# Nanobody substitutions against a HORMA domain-containing protein

The site on this HORMA domain-containing protein from Polyphaga posed a problem of mixed chemistry. Its helices and loops set aliphatic and aromatic side chains beside histidine, glutamine and lysine, so a binder had to cover greasy surface without stranding polar groups away from water. All structures and outcomes here came from computation, and none was measured in an experiment.

Target sequence: MNSKADEIIVNILCEFCEVVIHNILYLRQLYPKQIFVKRKKYGVIVHRSVHPQLNEYITESLKAVKYHAKACSLRKLFVCIIGAEATIHERFVFDILSIQNNFNK

Starting nanobody (VHH): EVQLVESGGGVVQPGGSLRLSCAASGFTISNQPLYWYRQAAGIERELIASISSGDNTFYVDSVKGRFTISRDNSENTMYLQMNSLRAEDTGLYYCAKFVETSSRYPFLPFLAEIVWGQGTLVTVSS

Structure prediction before any mutation:
Amino acid sequence: MNSKADEIIVNILCEFCEVVIHNILYLRQLYPKQIFVKRKKYGVIVHRSVHPQLNEYITESLKAVKYHAKACSLRKLFVCIIGAEATIHERFVFDILSIQNNFNK
Amino acid sequence: EVQLVESGGGVVQPGGSLRLSCAASGFTISNQPLYWYRQAAGIERELIASISSGDNTFYVDSVKGRFTISRDNSENTMYLQMNSLRAEDTGLYYCAKFVETSSRYPFLPFLAEIVWGQGTLVTVSS
């Protein structure tokens, strides 16, 4: 990853992923709704956690995503909701490399 | 059994101050994340302040600068100092602790089940 435009794209993608992850936590009630506050992002109302430790975990996880996306070595990011007995209830897919390639066209 | 009992609520004039207490039993509050919530009539409970395991504090914008969360480990009690009170601060105040992982989503990285106190009423009126 050598262009400034490519770095900007990766930063925008990671910000979007963070917003979506927080909103999933609210919409699927994975944590009590009482830990969320409303924010306006992209012209819509979304929910963001104010749980400090959870927020740090999300931020650190996305640092790894940013590193691999800058190296163009990340194709997809999966956010999986795993229930009892380790079964996948839902899977949200971010197609990172495809989005990066479309922006560079 | 983890229990939380709030006290210190009352009627106060706008601009006044109150100090709420949250007495904990069944656990030691040292290094435990703890939370204050409030509930106005017709509205769901909302987080207003928290204190982390490392004593870092968080406040929502509506109370930042006016409210201070703290703990006294020797008394096993958390406090909320409320200054410059306004009519919109009227409500039922709860302390809270997370105690269990979700039974439905046990792989969540942090505890998701909450123990609440019974609440203490704060009324700000002239």
């Amino acid at each position: 990853m050598n262009s400034k435009a490519d770095e900007i794209i990766v930063n925008i993608l990671c910000e979007f992923c963070e917003v979506v992850i927080h909103n999933i936590l609210y919409l699927r009630q994975l944590y009590p709704k009482q830990i969320f506050v409303k924010r306006k992002k992209y012209g819509v109302i979304v929910h963001r956690s104010v749980h400090p430790q959870l927020n740090e975990y999300i931020t650190e996880s996305l640092k790894a995503v940013k590193y691999h996306a800058k190296a163009c070595s990340l194709r997809k990011l999966f956010v999986c909701i795993i229930g009892a007995e380790a079964t996948i209830h839902e899977r949200f897919v971010f197609d990172i490399l495809s989005i990066q390639n479309n922006f560079n066209k | 059994e983890v229990q939380l009992v709030e006290s210190g609520g009352g009627v106060v004039q706008p601009g006044g101050s109150l100090r709420l207490s949250c007495a904990a039993s069944g656990f030691t509050i040292s290094n435990q994340p703890l939370y204050w919530y409030r509930q106005a009539a017709g509205i769901e409970r909302e987080l207003i302040a928290s204190i982390s395991s490392g004593d870092n504090t968080f406040y929502v914008d509506s109370v930042k600068g006016r409210f201070t969360i703290s703990r006294d480990n020797s008394e096993n009690t958390m406090y909320l100092q409320m200054n410059s009170l306004r009519a919109e601060d009227t409500g039922l105040y709860y302390c809270a602790k997370f105690v269990e992982t979700s039974s439905r989503y046990p792989f969540l990285p942090f505890l998701a089940e909450i123990v609440w106190g019974q609440g203490t009423l704060v009324t700000v009126s002239s």

Residues are numbered sequentially along each chain, not by an antibody scheme. Each trial made a substitution in the reference, meaning the best design up to that point, and was compared with it.

## CDR3 and the surface around target Tyr31 and His51

In trial 1, F110N in CDR3 scored below the starting design. Binder Phe110 had packed against target Tyr31, His51, Gln53, Leu54 and Tyr57, and its backbone had hydrogen-bonded to Tyr31. The asparagine variant could not be placed with confidence. A small polar amide was probably a poor substitute for a ring on this largely aromatic surface.

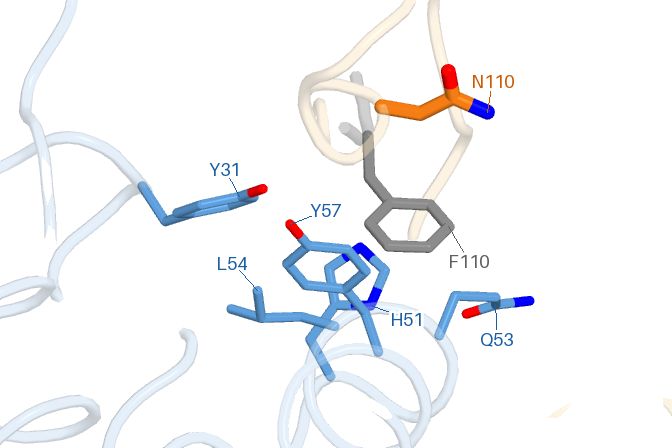
F110N beside target Tyr31, His51, Gln53, Leu54 and Tyr57, with the old side chain in gray, the new one in orange and target residues in blue. Dashes in these pictures mark polar contacts in a single prediction; a bond that most other predictions lack is treated as absent in the text.

Y105R, also in CDR3, scored level with the reference in trial 2. The tyrosine had rested on target Leu30 and Ile81, whereas arginine only grazed Leu30 and Ile82. Binder Phe58 picked up target Val37, and binder Phe110 lost target His51. The ring at position 105 therefore seemed dispensable.

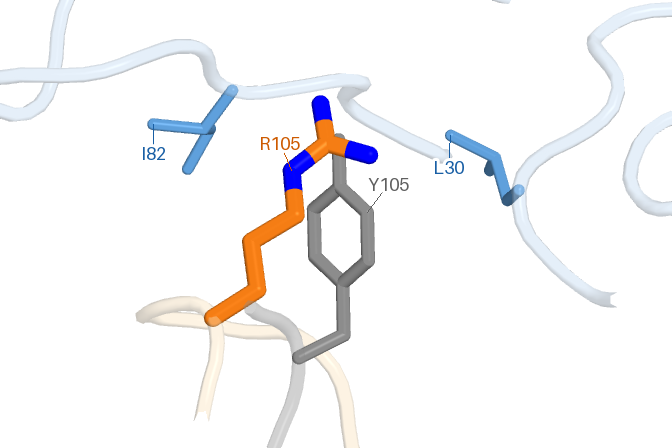
Y105R near target Leu30 and Ile82, with the old binder laid onto the new pose.

Trial 3 introduced A112I in CDR3 and scored far above the reference. Alanine had reached only target Tyr31, while isoleucine also met Ile35 and His51. The larger branched side chain likely filled space that a methyl group had left empty. This variant became the reference.

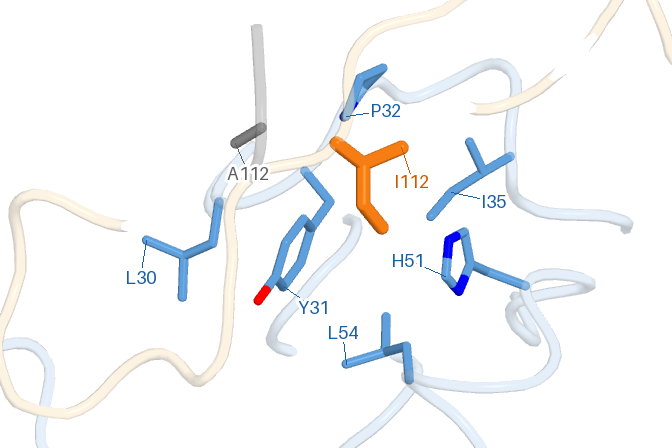
A112I among target Leu30, Tyr31, Pro32, Ile35, His51 and Leu54.

With E100L in CDR3, trial 4 underperformed in silico by a wide margin. Binder Glu100 had both packed against target His51 and hydrogen-bonded to it. Leucine touched His51 and Gln53 but could not form that bond, the likely cause of the drop. Nearby, binder Leu108 lost target Tyr31, and binder Phe110 traded target His51 for Tyr31.

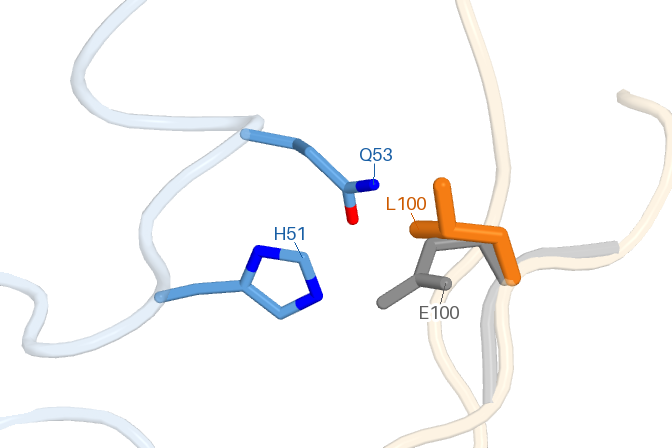
E100L beside target His51 and Gln53.

The CDR3 substitution I114L scored below the reference in trial 5. Isoleucine had spanned target Pro32 and Ile35, and leucine kept only Pro32. Since the two side chains are isomers, the position of the branch appeared to matter more than size or greasiness.

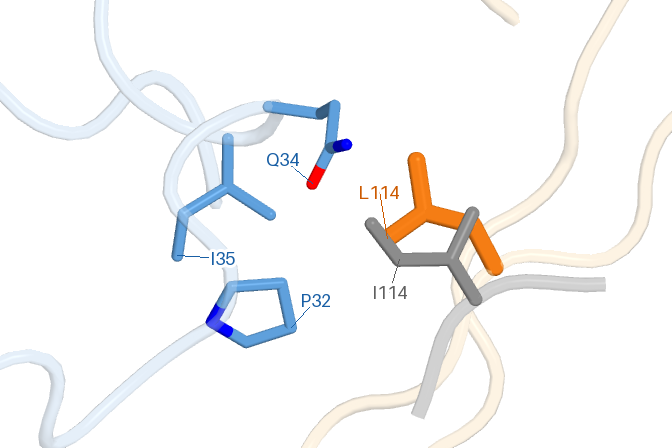
I114L near target Pro32, Gln34 and Ile35.

Trial 6, E100A, scored far below the reference. Alanine made only glancing contact with target His51 and Gln53, and binder Phe110 also came away from His51. As with leucine, the glutamate's hydrogen bond was gone, this time along with most of its packing.

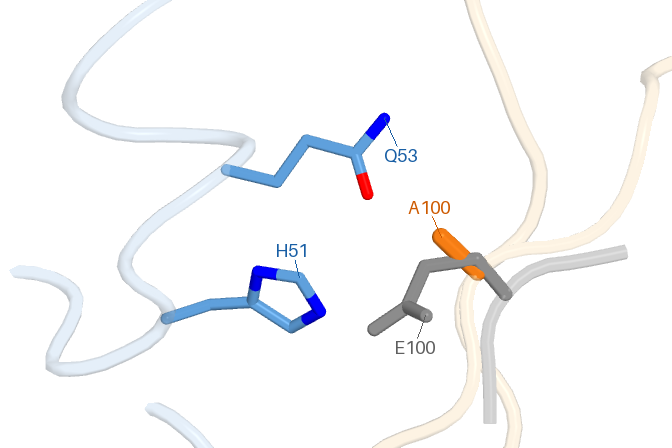
E100A with target His51 and Gln53.

## The CDRs facing target Val37 and Val50

In trial 7, Y35R in CDR1 heavily underperformed the reference in silico. Binder Tyr35 had lain against target Val50 and hydrogen-bonded to its backbone. No reliable pose emerged for the arginine variant, so its contacts were unknown. A flexible, charged side chain may have been ill suited to lying against valine.

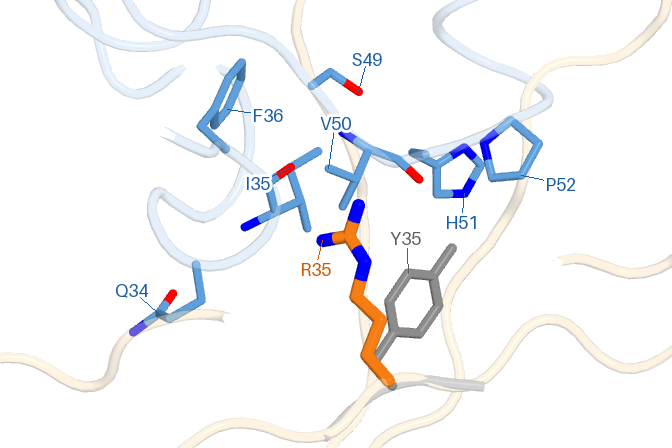
Y35R laid onto the earlier design's pose, near target Gln34, Ile35, Val50, His51 and Pro52.

F58D in CDR2 made no appreciable difference in trial 8. The phenylalanine had leaned on target Val37, while aspartate held no lasting contact, and binder Tyr35 also lost its packing against target Val50. Neither contact seemed essential.

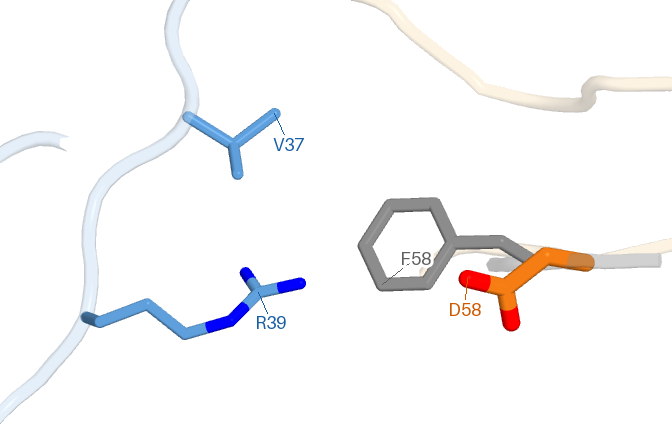
F58D near target Val37 and Arg39.

Trial 9 placed F98V in CDR3 and scored far below the reference. Binder Phe98 had bridged target Ile35, Val50 and His51, and the valine variant gave no trustworthy arrangement of the complex. Valine is also hydrophobic, but it was probably too short to cover the same ground.

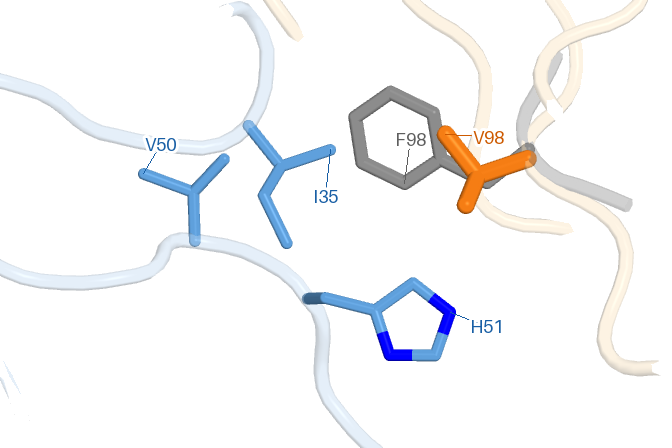
F98V with target Ile35, Val50 and His51.

## Positions around the rim

L108Y in CDR3 scored on a par with the reference in trial 10. Leucine had packed against target Tyr31. Tyrosine instead lay on target Ile82 and hydrogen-bonded to its backbone, while binder Ile112 gained target Pro32. The new contacts may simply have offset the old one.

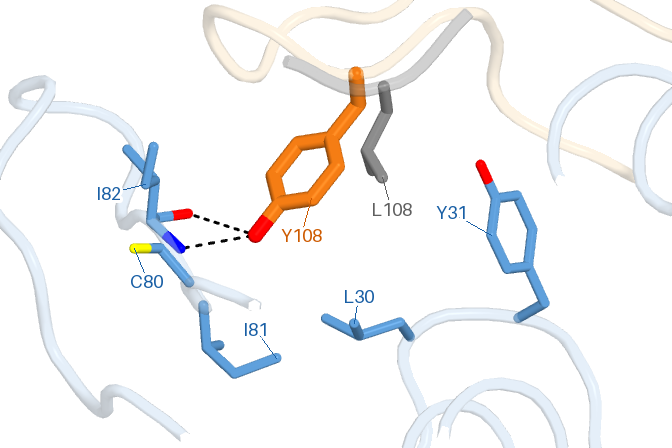
L108Y among target Leu30, Tyr31, Cys80, Ile81 and Ile82.

Trial 11, T101V in CDR3, left the outcome essentially unchanged. Neither threonine nor valine kept steady contact with the target, so exchanging a hydroxyl for a methyl presumably had little to act on.

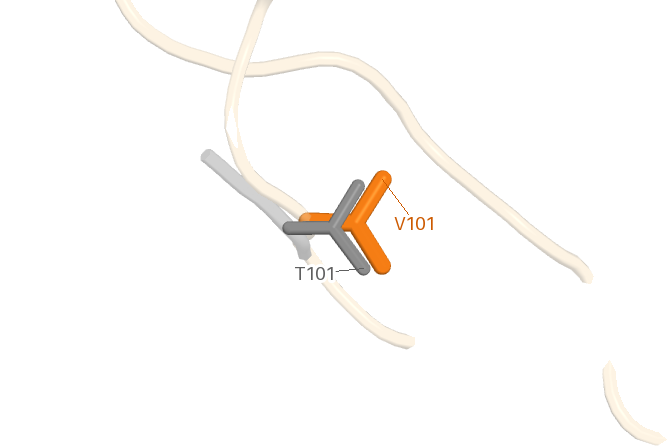
T101V, with no target residue close enough to be drawn.

In trial 12, F58Y roughly matched the reference. Where phenylalanine had packed against target Val37, tyrosine only brushed Val37 and Arg39, and binder Leu108 lost target Tyr31. Together with the aspartate result, this suggested a tolerant position.

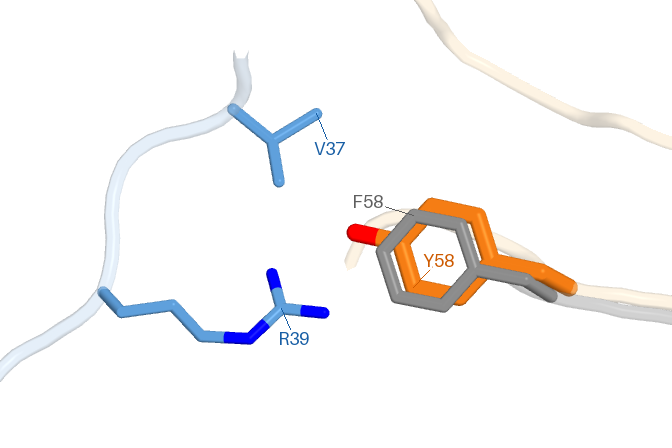
F58Y beside target Val37 and Arg39.

The CDR2 substitution N56G scored about even in trial 13. Neither residue engaged the target consistently. The salt bridge from binder framework Glu44 to target Lys33 disappeared at no evident cost, so that ion pair probably contributed little.

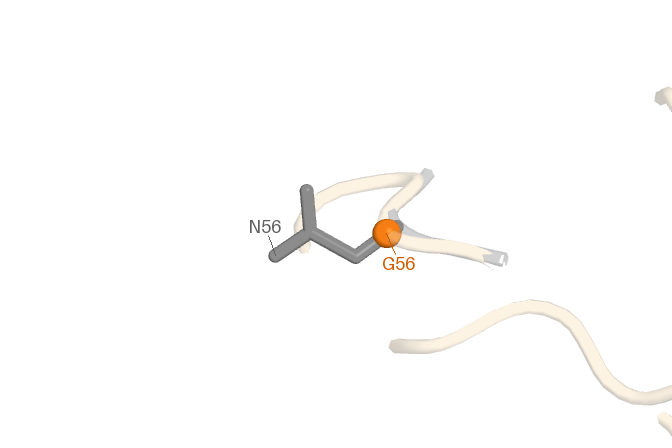
N56G, which had no target residue near enough to show.

## CDR1 and CDR3 along the target's Tyr31 and His51 loops

Y35V underperformed the reference in silico in trial 14. Valine made no persistent contact, giving up both the packing on target Val50 and the hydrogen bond to its backbone. Because the packing alone had been lost without penalty in trial 8, the hydrogen bond may have been the more valuable part.

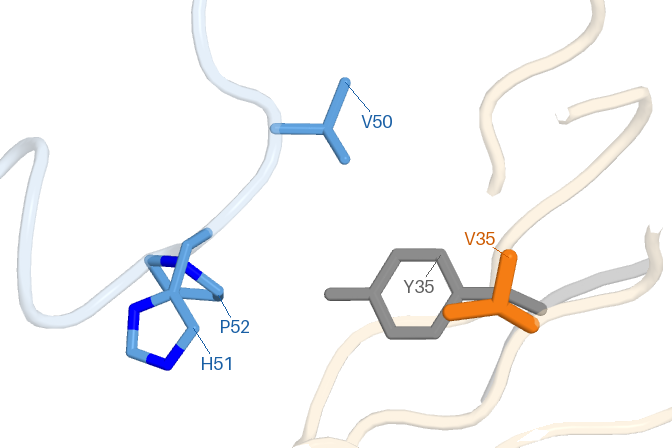
Y35V near target Val50, His51 and Pro52.

Trial 15 tested E100P, which scored far below the reference. Proline kept neither the hydrogen bond nor the packing with target His51 and found no stable replacement. Its ring may also have constrained the CDR3 backbone, although leucine and alanine had fared poorly without any such constraint.

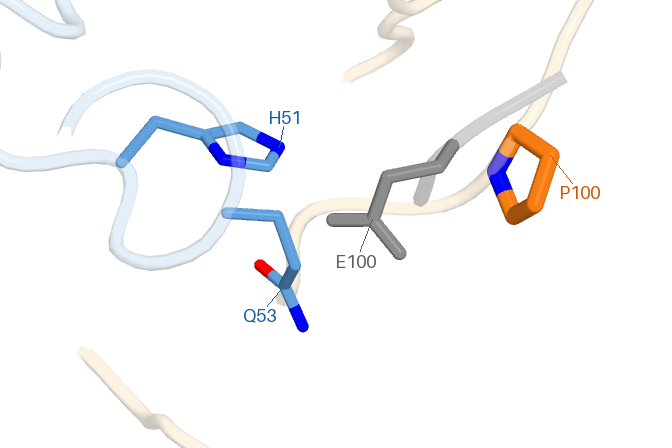
E100P beside target His51 and Gln53.

In trial 16, I112F underperformed sharply in silico. Phenylalanine retained the isoleucine's contacts with target Tyr31, Ile35 and His51 and added Pro32. However, binder Glu100 lost both its hydrogen bond and its packing with target His51, and binder Leu108 lost target Tyr31. The ring seemed to overfill the space at its neighbours' expense.

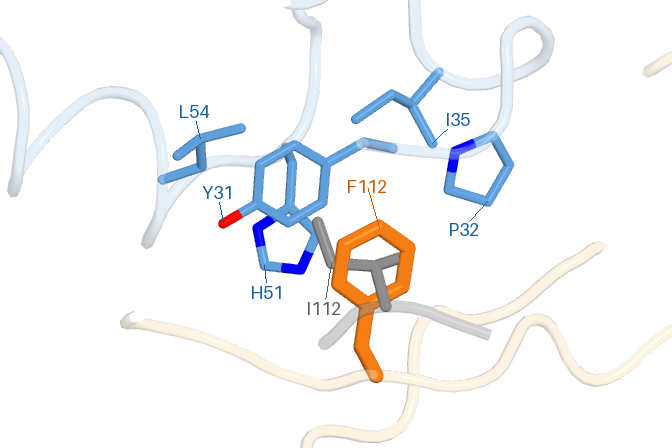
I112F among target Tyr31, Pro32, Ile35, His51 and Leu54.

L111M in CDR3 outperformed the reference in silico in trial 17. Leucine had only skimmed target Tyr31, and methionine was similarly light on Leu30 and Tyr31, so direct contact explained little. Binder Tyr105 and Leu108 both gained packing on target Leu30, which suggested that the flexible methionine let the loop settle more closely. The variant, still carrying A112I, became the reference.

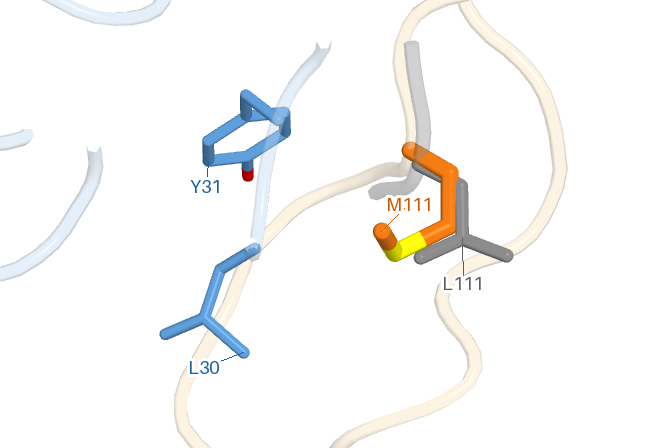
L111M with target Leu30 and Tyr31.

Trial 18 applied E100P to this reference and scored far below it. Glutamate had hydrogen-bonded to target His51 and packed against His51 and Gln53, whereas proline scarcely reached Gln53. Binder Tyr105 and Leu108 came off target Leu30, and the backbone of binder Phe107 lost its hydrogen bond to target Tyr57. New packing of binder Phe107 on target Ile82 and binder Phe110 on target Tyr31 evidently did not compensate.

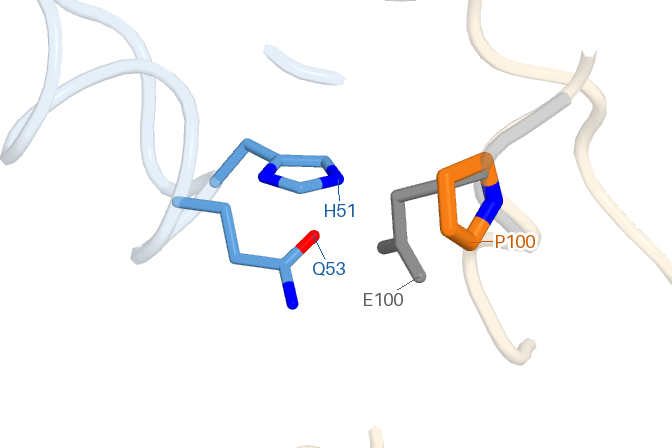
E100P near target His51 and Gln53.

With F110R, trial 19 greatly underperformed the reference in silico. Arginine kept the backbone hydrogen bond to target Tyr31 but none of the ring's packing on His51, Gln53 and Leu54. The hydrogen bonds from binder Glu100 to target His51 and from binder Phe107 to target Tyr57 also broke. Binder Tyr105 left target Leu30 to pack on target Ala86 and bond to its backbone. Taken with the asparagine result, this implied that the nonpolar ring helped seat the loop.

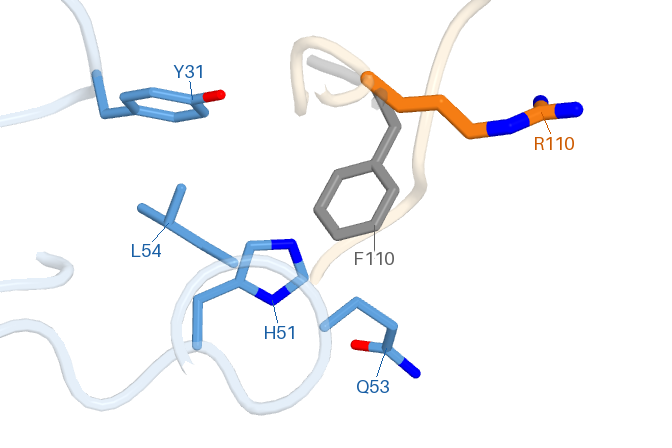
F110R beside target Tyr31, His51, Gln53 and Leu54.

## The interface as a whole

The best design was L111M/A112I, from trial 17. It scored far above the starting design, and its interface was predicted with moderate confidence.

Final sequence: EVQLVESGGGVVQPGGSLRLSCAASGFTISNQPLYWYRQAAGIERELIASISSGDNTFYVDSVKGRFTISRDNSENTMYLQMNSLRAEDTGLYYCAKFVETSSRYPFLPFMIEIVWGQGTLVTVSS

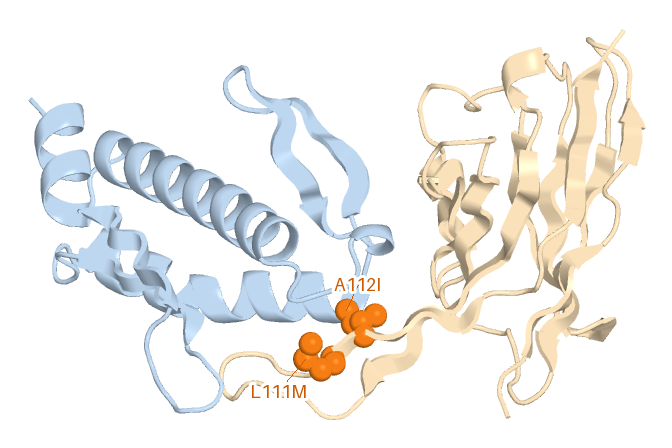
The whole final complex, with the target in pale blue, the binder in pale orange and the side chains changed by L111M/A112I as orange spheres.

The predictions favored a binder that covered target Tyr31, Ile35 and His51 with closely fitted hydrophobic CDR3 side chains. That meant phenylalanine at binder positions 98 and 110 and isoleucine at 112 and 114. Shape appeared to count as much as hydrophobicity: at 112, alanine seemed too small and phenylalanine too large, and even leucine could not stand in at 114. Methionine was preferred to leucine at 111, probably for an indirect effect on the loop.

They also favored polar partners within this packing, namely binder Glu100 for target His51 and binder Tyr35 for the backbone of target Val50. Binder positions 56, 58, 101, 105 and 108 tolerated the substitutions tried but gained nothing from them. For predicted binding, the changes to avoid were replacing Glu100 or Tyr35, shrinking Phe98, putting a polar or charged side chain at 110, and adding so much bulk at 112 that Glu100 lost its hold on target His51.